The starting design is an antibody Fv that sits across helices and a loop of an HTH cro/C1-type domain-containing protein from Pseudonocardia (the sequence may be one domain of it). Every structure and every change in binding here is computed, not measured.

Target: MNLLRLRFTHPDNLTDSEILMAASDLRSDHYRLRPQDVARIVEAVRRRHDLTAREIATLTGYPLRTVFRILRQR

Starting design: VH: QVQLQQPGSELVRPGASVKLSCKASGYTLTGEVLHWVKQRPGQGLEWIGNIISPVGLVNYNEKFKRKATLTVDTSSNTAYMELSSLTSEDSAVYFCTVTTRNYWGQGTSVTVSS VL: DVVMTQTPLSLPVSLGDQASISCRSSQSLEEDYGDTNLHWYLQKPGQSPKLLIYKVSNRASGVPDRFSGSGSGTDFTLKISRVEAEDLGVYFCSQRKEDPKTFGGGTKLEIK

Predicted complex (target, then binder):
């Protein structure tokens, strides 16, 4: 899954597998998405894949505190 | 139709290793999270760990980190769990599951016997 | 590890009865972001476990509405409004908040 594809497609239009792959691409992608797009990926993974926040941190390469901040969002 | 296929039983000797297979049918394991669960007779369930197939990332229960090794072979669409240095405490049924799809293998009964 | 305690261990019922199964966790399962990662599984005789309820109260696909889950914090309940023969088996609760993921000891639902 290319992170650029997520930029042009809302997470609601992606399959469960595509969401997981988009999240994994955050580990190594040098052209970072906007914070809101990253948040959408993380939230979609948490909702659709039943991974813990710690597992999402491992998957995305973000610190656990960053994952908690995204999931808390307000 | 069987979405996750596991062999029914394995008989192994103490100290040996066994590699348990979990073959997906009707979908690819690419882009899936696959979990392994242990169930000893008359006991509850223990989570061993999971593998995040696209990148091969593995999360282990610390209790099993030196016992189990999780892999996926995408070309054969098969997940594996290798159990090492087997003892009688490893005699159990081992399930694989893709939780997002609520797919469960039927379990492999491992018997460690001299 | 988060300890999950189920009661009763065995629950004999007549068909058509209501059944209620309790699950308690050694710590709150509520996430800072509002989720409560408490799930229920049913393992029918001779079969693998299957997800029944996720995040306290949400039924998995194909699960009849006679199954309902409730609770918060550390105390959770699974109810079956009218037990049918296909409901027999062992029910497990589980938590997915902390590593390692842990399960309750099970409640065997059986006919009197």
């Amino acid at each position: 899954m290319n992170l650029l594809r997520l930029r042009f497609t809302h997470p609601d239009n992606l399959t469960d597998s595509e969401i997981l792959m988009a999240a994994s691409d955050l580990r190594s992608d040098h052209y970072r998405l906007r914070p809101q797009d990253v948040a959408r990926i993380v939230e979609a993974v948490r909702r659709r894949h039943d991974l813990t926040a710690r597992e999402i941190a491992t998957l995305t390469g973000y610190p656990l505190r960053t994952v908690f901040r995204i999931l808390r969002q307000r | 139709q069987v979405q996750l296929q596991q062999p029914g039983s394995e008989l192994v000797r103490p100290g040996a290793s066994v590699k348990l297979s979990c073959k997906a049918s009707g979908y690819t394991l690419t882009g899936e999270v696959l979990h392994w669960v242990k169930q000893r007779p008359g006991q509850g369930l223990e989570w061993i760990g999971n593998i995040i197939s696209p990148v091969g990332l593995v999360n282990y229960n610390e209790k099993f980190k030196r016992k189990a090794t999780l892999t996926v072979d995408t070309s054969s669409n098969t997940a594996y769990m290798e159990l090492s240095s087997l003892t009688s405490e490893d005699s159990a049924v081992y399930f694989c599951t893709v939780t997002t799809r609520n797919y469960w293998g039927q379990g492999t009964s491992v018997t460690v016997s001299s | 590890d988060v300890v999950m305690t189920q009661t009763p261990l065995s629950l004999p019922v007549s068909l058509g009865d209501q059944a209620s199964i309790s699950c308690r966790s050694s710590q709150s399962l509520e996430e800072d972001y509002g989720d409560t990662n408490l799930h229920w599984y049913l393992q029918k005789p001779g079969q693998s476990p299957k997800l029944l309820i996720y995040k306290v109260s949400n039924r998995a696909s194909g699960v009849p509405d006679r199954f309902s889950g409730s609770g918060s914090g550390t105390d959770f309940t699974l109810k079956i409004s009218r037990v049918e023969a296909e409901d027999l088996g062992v029910y497990f609760c589980s938590q997915r908040k902390e590593d390692p993921k842990t399960f309750g000891g099970g409640t065997k639902l059986e006919i009197k």

Residues are numbered sequentially along each chain. Binder residues are marked heavy or light, and the rest are the target's. Heavy V33, I52 and P54 gather around L20, while heavy N50 and N59 meet E55. Light Y33 lies against R46, F68, L71 and R72, and salt bridges join light R96 to D50 and light D99 to R54.

## Design 1: heavy 59

The first mutation is N to G at heavy position 59, where the asparagine rests against E55. Predicted binding is down from the starting design. Glycine makes no lasting contact, and new contacts elsewhere apparently do not make up for the missing side chain.

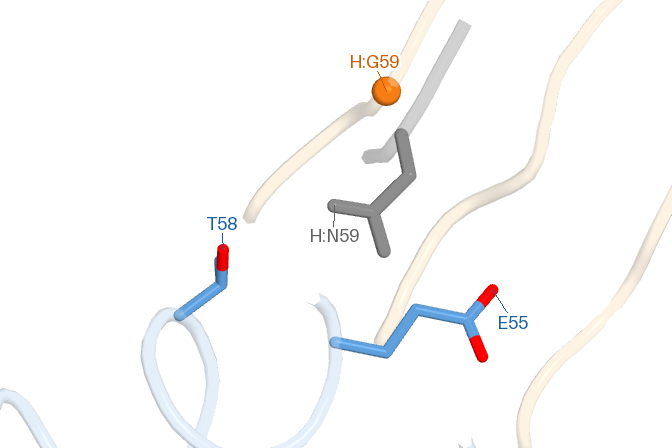
Heavy N to G at position 59 near E55 and T58, with the old side chain gray, the new one orange and target residues blue. Dashes in these pictures mark polar contacts in a single prediction; the text counts only contacts that most of the models share.

## Design 2: heavy 32, light 55

E to Q at heavy position 32 comes with K to W at light position 55. The glutamate hydrogen-bonds to S17, and the lysine grazes R47. With both engineered in, the target is predicted to find the binder a looser partner. The tryptophan lies against R46, but the pose shifts, losing the S17 bond and the light R96 salt bridge to D50. Either mutation could be responsible.

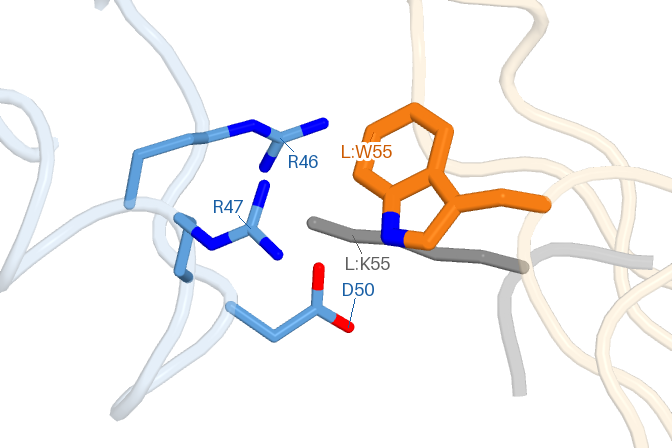
Light K to W at position 55, with R46, R47 and D50.

## Design 3: heavy 57 and 100

L to E at heavy position 57 is paired with T to E at heavy position 100. The leucine contacts T58, and the threonine brushes D16, R48 and H49. With these in place, predicted binding falls steeply, and no reliable pose emerges. Replacing a nonpolar contact with a charge may be costly, as may adding an acid near D16.

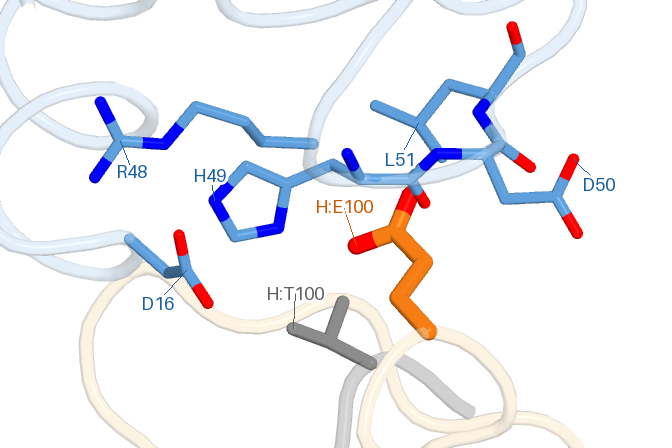
Heavy T to E at position 100, overlaid on the earlier pose, with D16, H49 and D50.

## Design 4: light 32 and 101

The light chain takes D to S at position 32 and K to T at position 101. The old residues only skim R72 and D50, respectively. Predicted binding is up, making this the best design so far, and both mutations carry forward. The serine nestles against R72 and hydrogen-bonds to it, the threonine makes no stable contact, and light D35 gains a salt bridge to R46. A small hydroxyl group plausibly fits R72 well, though the serine is not tested alone.

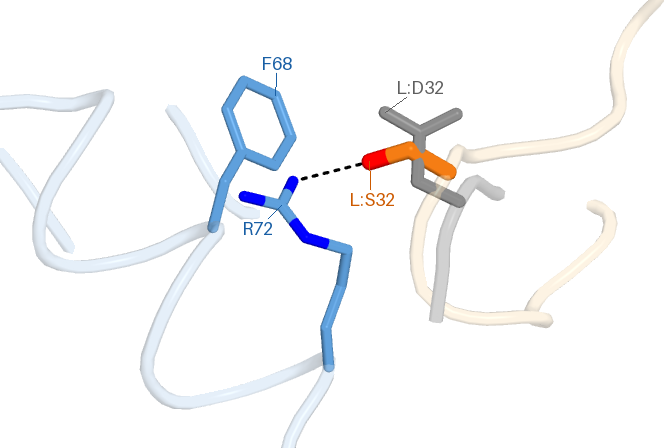
Light D to S at position 32, with F68 and R72.

## Design 5: light 96 and 98

R to G at light position 96 accompanies E to D at light position 98. The arginine touches T52 and forms salt bridges with D50 and E55, while the glutamate pairs with R54. The target is expected to find this a looser partner than the best design so far. Glycine offers only a backbone hydrogen bond to R46, and the aspartate just reaches T52. The lost charge pairs are the likely cost.

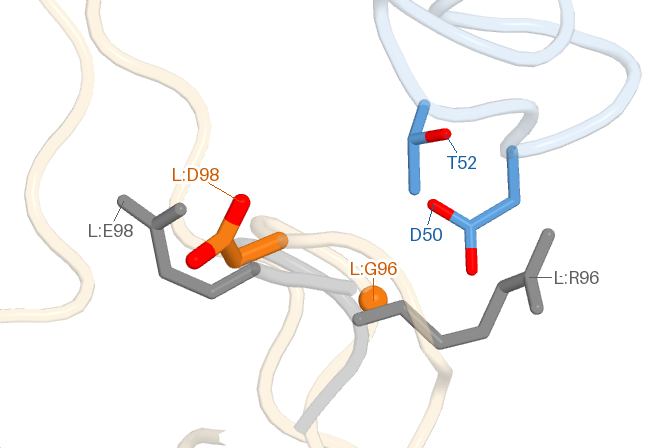
Light R to G at position 96 and E to D at position 98, with D50 and T52 and the old binder overlaid on the new pose.

## Design 6: light 98

E to D at light position 98 now appears alone, shortening the side chain that pairs with R54. With it in place, predicted binding stays about level, and the mutation is not kept. The aspartate hardly reaches R54, so this salt bridge seems dispensable. That points to the loss of light R96 as the trouble in design 5.

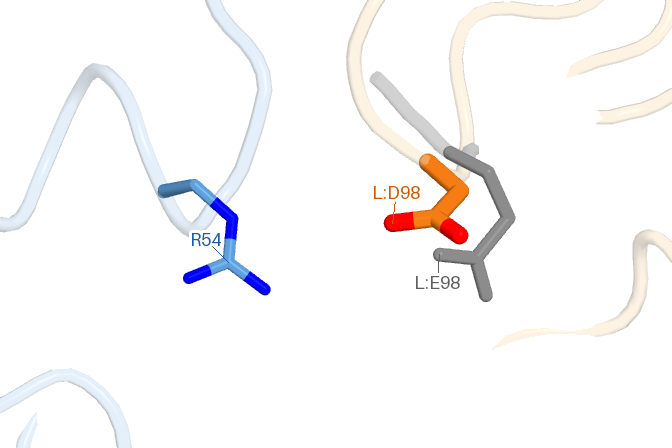
Light E to D at position 98, with R54.

## Design 7: heavy 32

The mutation is E to D at heavy position 32, where the glutamate now only brushes S17 and L20. Computed binding is up, and this becomes the best design so far. The aspartate hydrogen-bonds to H49, heavy V33 settles against the same histidine, and heavy H35 bonds to D50. The shorter side chain seems to seat the binder better on this target loop, despite lying near the like charge of D16.

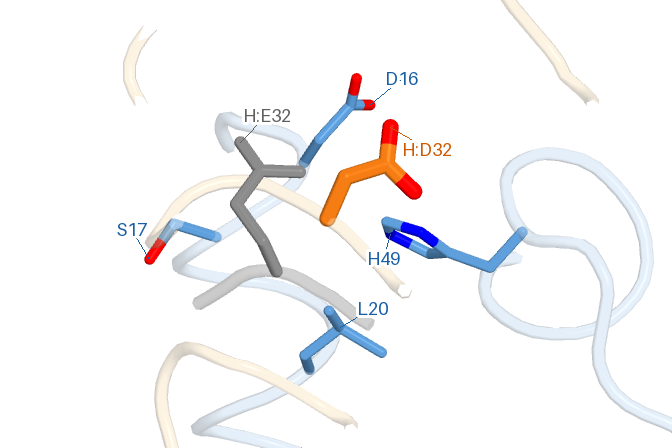
Heavy E to D at position 32, with D16, S17, L20 and H49.

## Design 8: heavy 59, light 96

N to D at heavy position 59 joins R to Q at light position 96. The asparagine lies against E55, and the arginine pairs with both D50 and E55. The target is predicted to find this a far looser partner, and no dependable pose is found. Adding an acid while removing a base probably leaves this acidic patch facing repulsion.

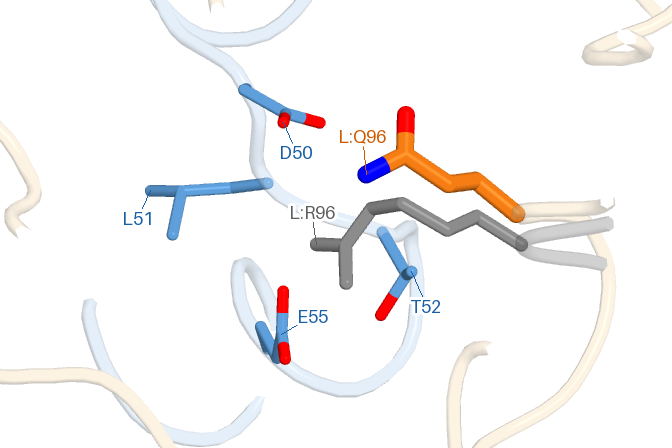
Light R to Q at position 96, overlaid on the earlier pose, with D50, T52 and E55.

## Design 9: heavy 57

L to Q at heavy position 57 replaces a leucine that leans on L59. With it in place, predicted binding falls sharply. The glutamine hydrogen-bonds to T58, but the pose moves and heavy V33 leaves L20. A polar amide seems a poor substitute for leucine against leucine, which may also help explain design 3.

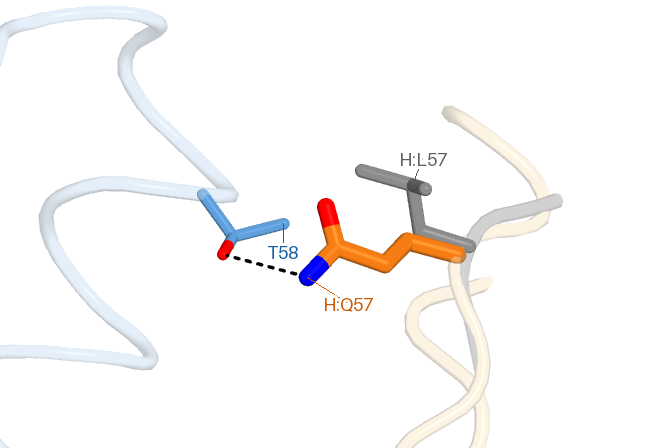
Heavy L to Q at position 57, with T58 and the old binder overlaid on the new pose.

## Design 10: heavy 30 and 32

The heavy chain takes T to S at position 30 and D to T at position 32. The old threonine's backbone bonds to S17, and the aspartate bonds to H49. Predicted binding is roughly flat, and neither mutation is kept. Both bonds disappear, leaving faint contacts with S17 and L20. Relief from the repulsion with D16 may offset the loss.

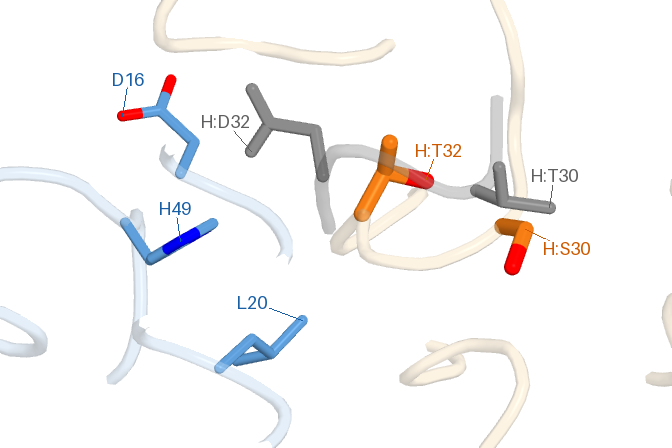
Heavy D to T at position 32 and T to S at position 30, with D16, L20 and H49.

## Design 11: heavy 59 and 101, light 96

This design combines N to D at heavy position 59, R to W at heavy position 101 and R to I at light position 96. The asparagine touches E55, the heavy arginine pairs with D16, and the light arginine with D50 and E55. The target is expected to find it a much looser partner, and the pose is unresolved. As in design 8, the likely problem is a more negative binder facing acidic residues.

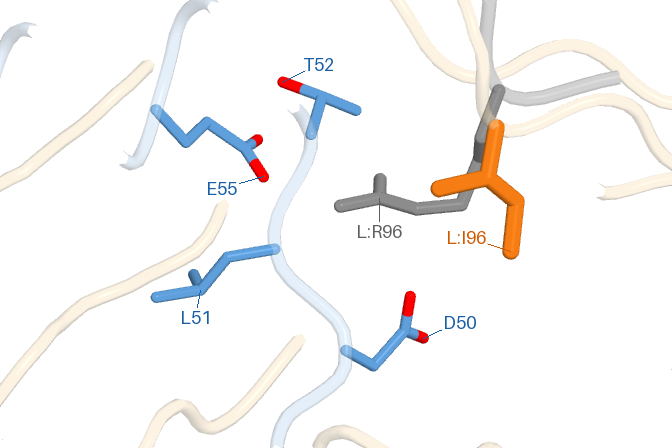
Light R to I at position 96, overlaid on the earlier pose, with D50, T52 and E55.

## Design 12: heavy 30, light 33 and 96

T to I at heavy position 30 comes with Y to P at light position 33 and R to G at light position 96. The old residues engage, in order, S17, the patch around F68 and L71, and the acids D50 and E55. With these mutations in place, computed binding falls a long way, with no trustworthy pose. Losing an aromatic ring and a charged anchor together may be too much, though their shares cannot be separated.

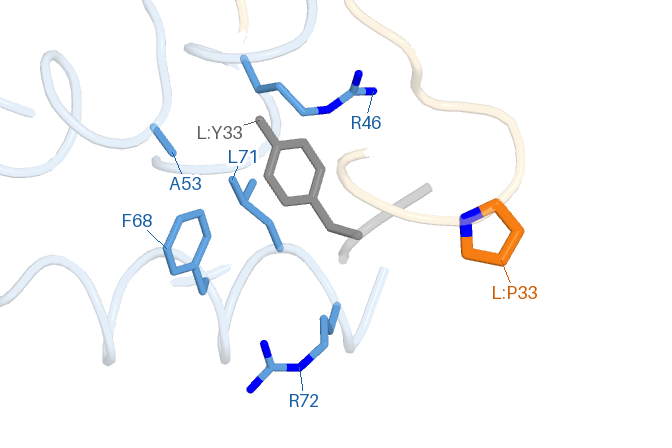
Light Y to P at position 33, overlaid on the earlier pose, with R46, F68, L71 and R72.

## Design 13: heavy 31 and 54, light 101

The mutations are G to K at heavy position 31, P to V at heavy position 54 and T to R at light position 101. The glycine grazes D16, S17, L20 and H49, the proline rests on S17 and L20, and the threonine has no regular partner. Predicted binding is up, and all three carry forward in the new best design so far.

The arginine forms salt bridges with D50 and E55 and bonds to the D50 backbone. The valine covers L20 and M21, while the lysine remains marginal. Added positive charge at the acidic patch is an attractive explanation, but no mutation is isolated.

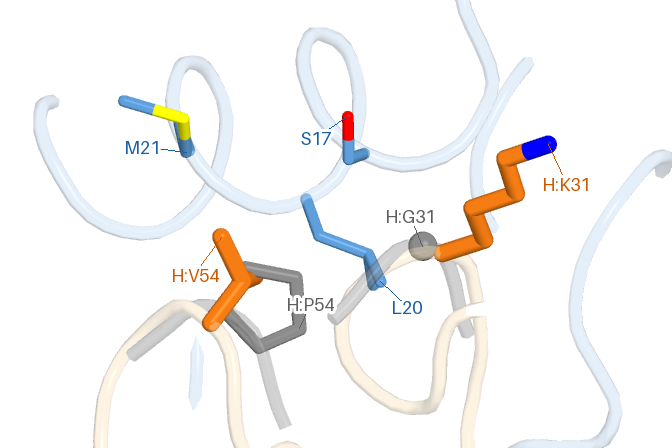
Heavy P to V at position 54 and G to K at position 31, with S17, L20 and M21.

## Design 14: heavy 32 and 57, light 35

D to N at heavy position 32 and L to T at heavy position 57 join D to N at light position 35. The heavy aspartate bonds to H49, the leucine covers T58 and L59, and the light aspartate pairs with R46. The target is predicted to find this a looser partner. Heavy N32 bonds to D16, but the threonine retains only L59, light N35 disengages, and heavy H35 lets go of D50. Any of these losses could contribute.

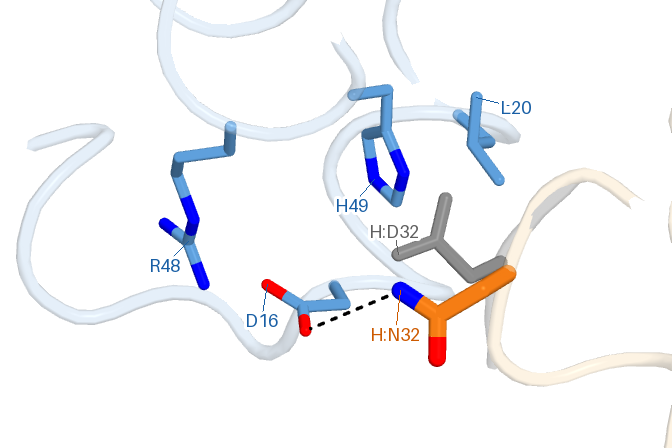
Heavy D to N at position 32, with D16, L20, R48 and H49.

## Design 15: heavy 101, light 33

R to Y at heavy position 101 is paired with Y to W at light position 33. The arginine forms a salt bridge with D16, and the original tyrosine spans R46, F68, L71 and R72. With both in place, predicted binding falls markedly. The new tyrosine makes only a hydrogen bond to D16, the tryptophan misses F68 and R72, and heavy H35 loses its bonds to D50. Both lost charge and poorer ring fit may matter.

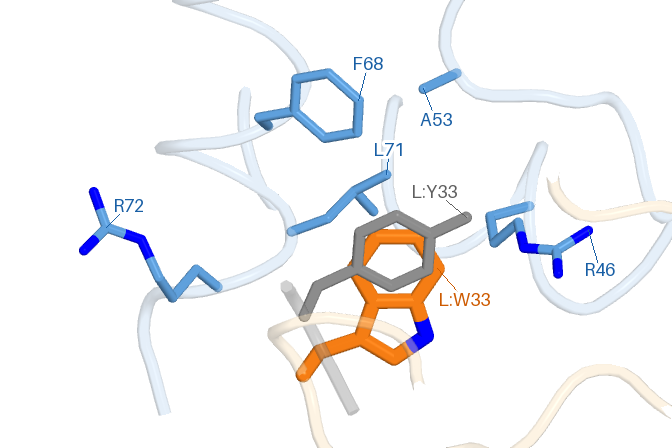
Light Y to W at position 33, with R46, F68, L71 and R72.

## Design 16: heavy 32 and 59

The heavy chain takes D to Y at position 32 and N to S at position 59, where the old residues contact H49 and E55, respectively. Modelled binding is far down. The tyrosine lies against D16 with no bond to H49, the serine scarcely reaches E55, and heavy H35 again loses D50. The ring may be too bulky here, and the serine may repeat the shortfall of glycine in design 1.

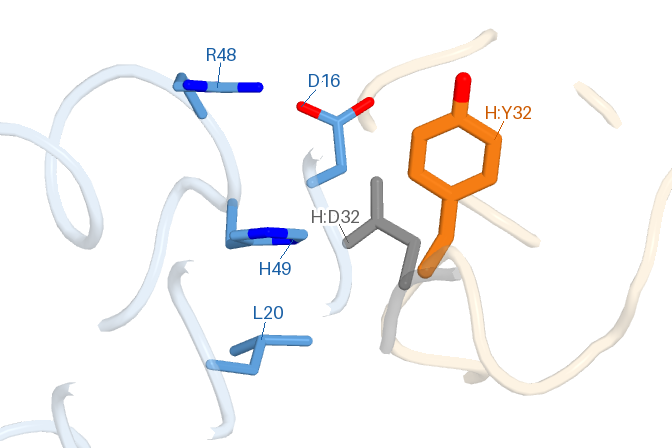
Heavy D to Y at position 32, with D16, L20, R48 and H49.

## Design 17: heavy 31, light 33 and 96

K to R at heavy position 31 accompanies Y to K at light position 33 and R to I at light position 96. The old lysine skims the surface around D16, the tyrosine covers the F68 patch, and the old arginine pairs with D50. The target is expected to find this a looser partner. Heavy R31 stays marginal, and light K33 gains a salt bridge to E43 but leaves R46 and F68. The isoleucine touches D50 without balancing its charge, and heavy H35 loses hold of it too, which probably adds to the cost.

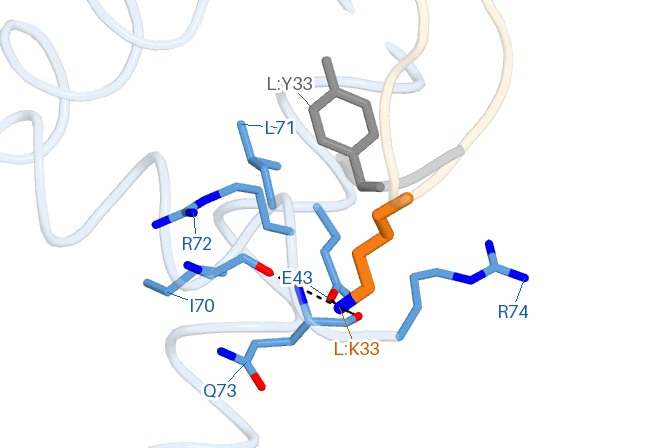
Light Y to K at position 33, with E43, I70, L71 and R72 and the old binder overlaid on the new pose.

## The resulting design

Design 13 is the best overall, with a confidently modelled interface and far stronger predicted binding than the start. It differs from the start by heavy K31, D32 and V54 and light S32 and R101.

Final design: VH: QVQLQQPGSELVRPGASVKLSCKASGYTLTKDVLHWVKQRPGQGLEWIGNIISVVGLVNYNEKFKRKATLTVDTSSNTAYMELSSLTSEDSAVYFCTVTTRNYWGQGTSVTVSS VL: DVVMTQTPLSLPVSLGDQASISCRSSQSLEESYGDTNLHWYLQKPGQSPKLLIYKVSNRASGVPDRFSGSGSGTDFTLKISRVEAEDLGVYFCSQRKEDPRTFGGGTKLEIK

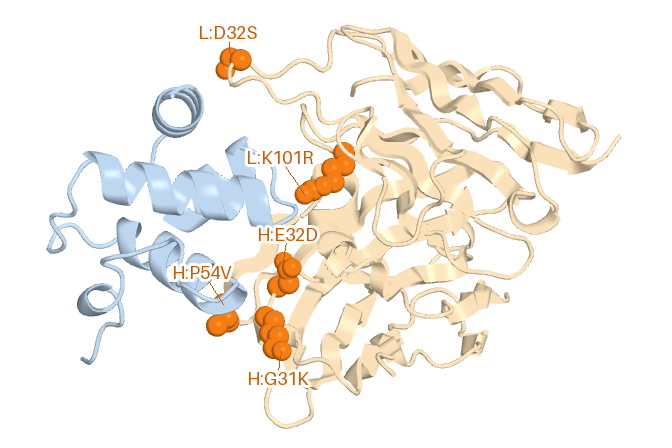
The final complex, with the target pale blue, the binder pale orange and the side chains that differ from the start as orange spheres.

## What the target wants

The predictions favor positive charge facing the target's acids: arginines at light 96 and 101 for D50 and E55, and at heavy 101 for D16. Heavy H35 and T99 add hydrogen bonds to D50, and asparagines at heavy 50 and 59 meet E55. Heavy 32 does best with a short side chain, such as aspartate bonded to H49.

The surface formed by L20, M21, L51 and L59 suits aliphatic side chains at heavy 33, 52, 54, 55 and 57, with the clearest evidence for leucine at 57. Around R46, F68, L71 and R72, the favored arrangement is tyrosine at light 33, flanked by serine at 32 and aspartate at 35.

The predictions argue against polar replacements for heavy L57, shrinking heavy N59, removing light R96 and adding acids near the target's own. Replacing light Y33 or putting a ring at heavy 32 also looks unfavorable, although these, like several of the other changes, appear only in combination.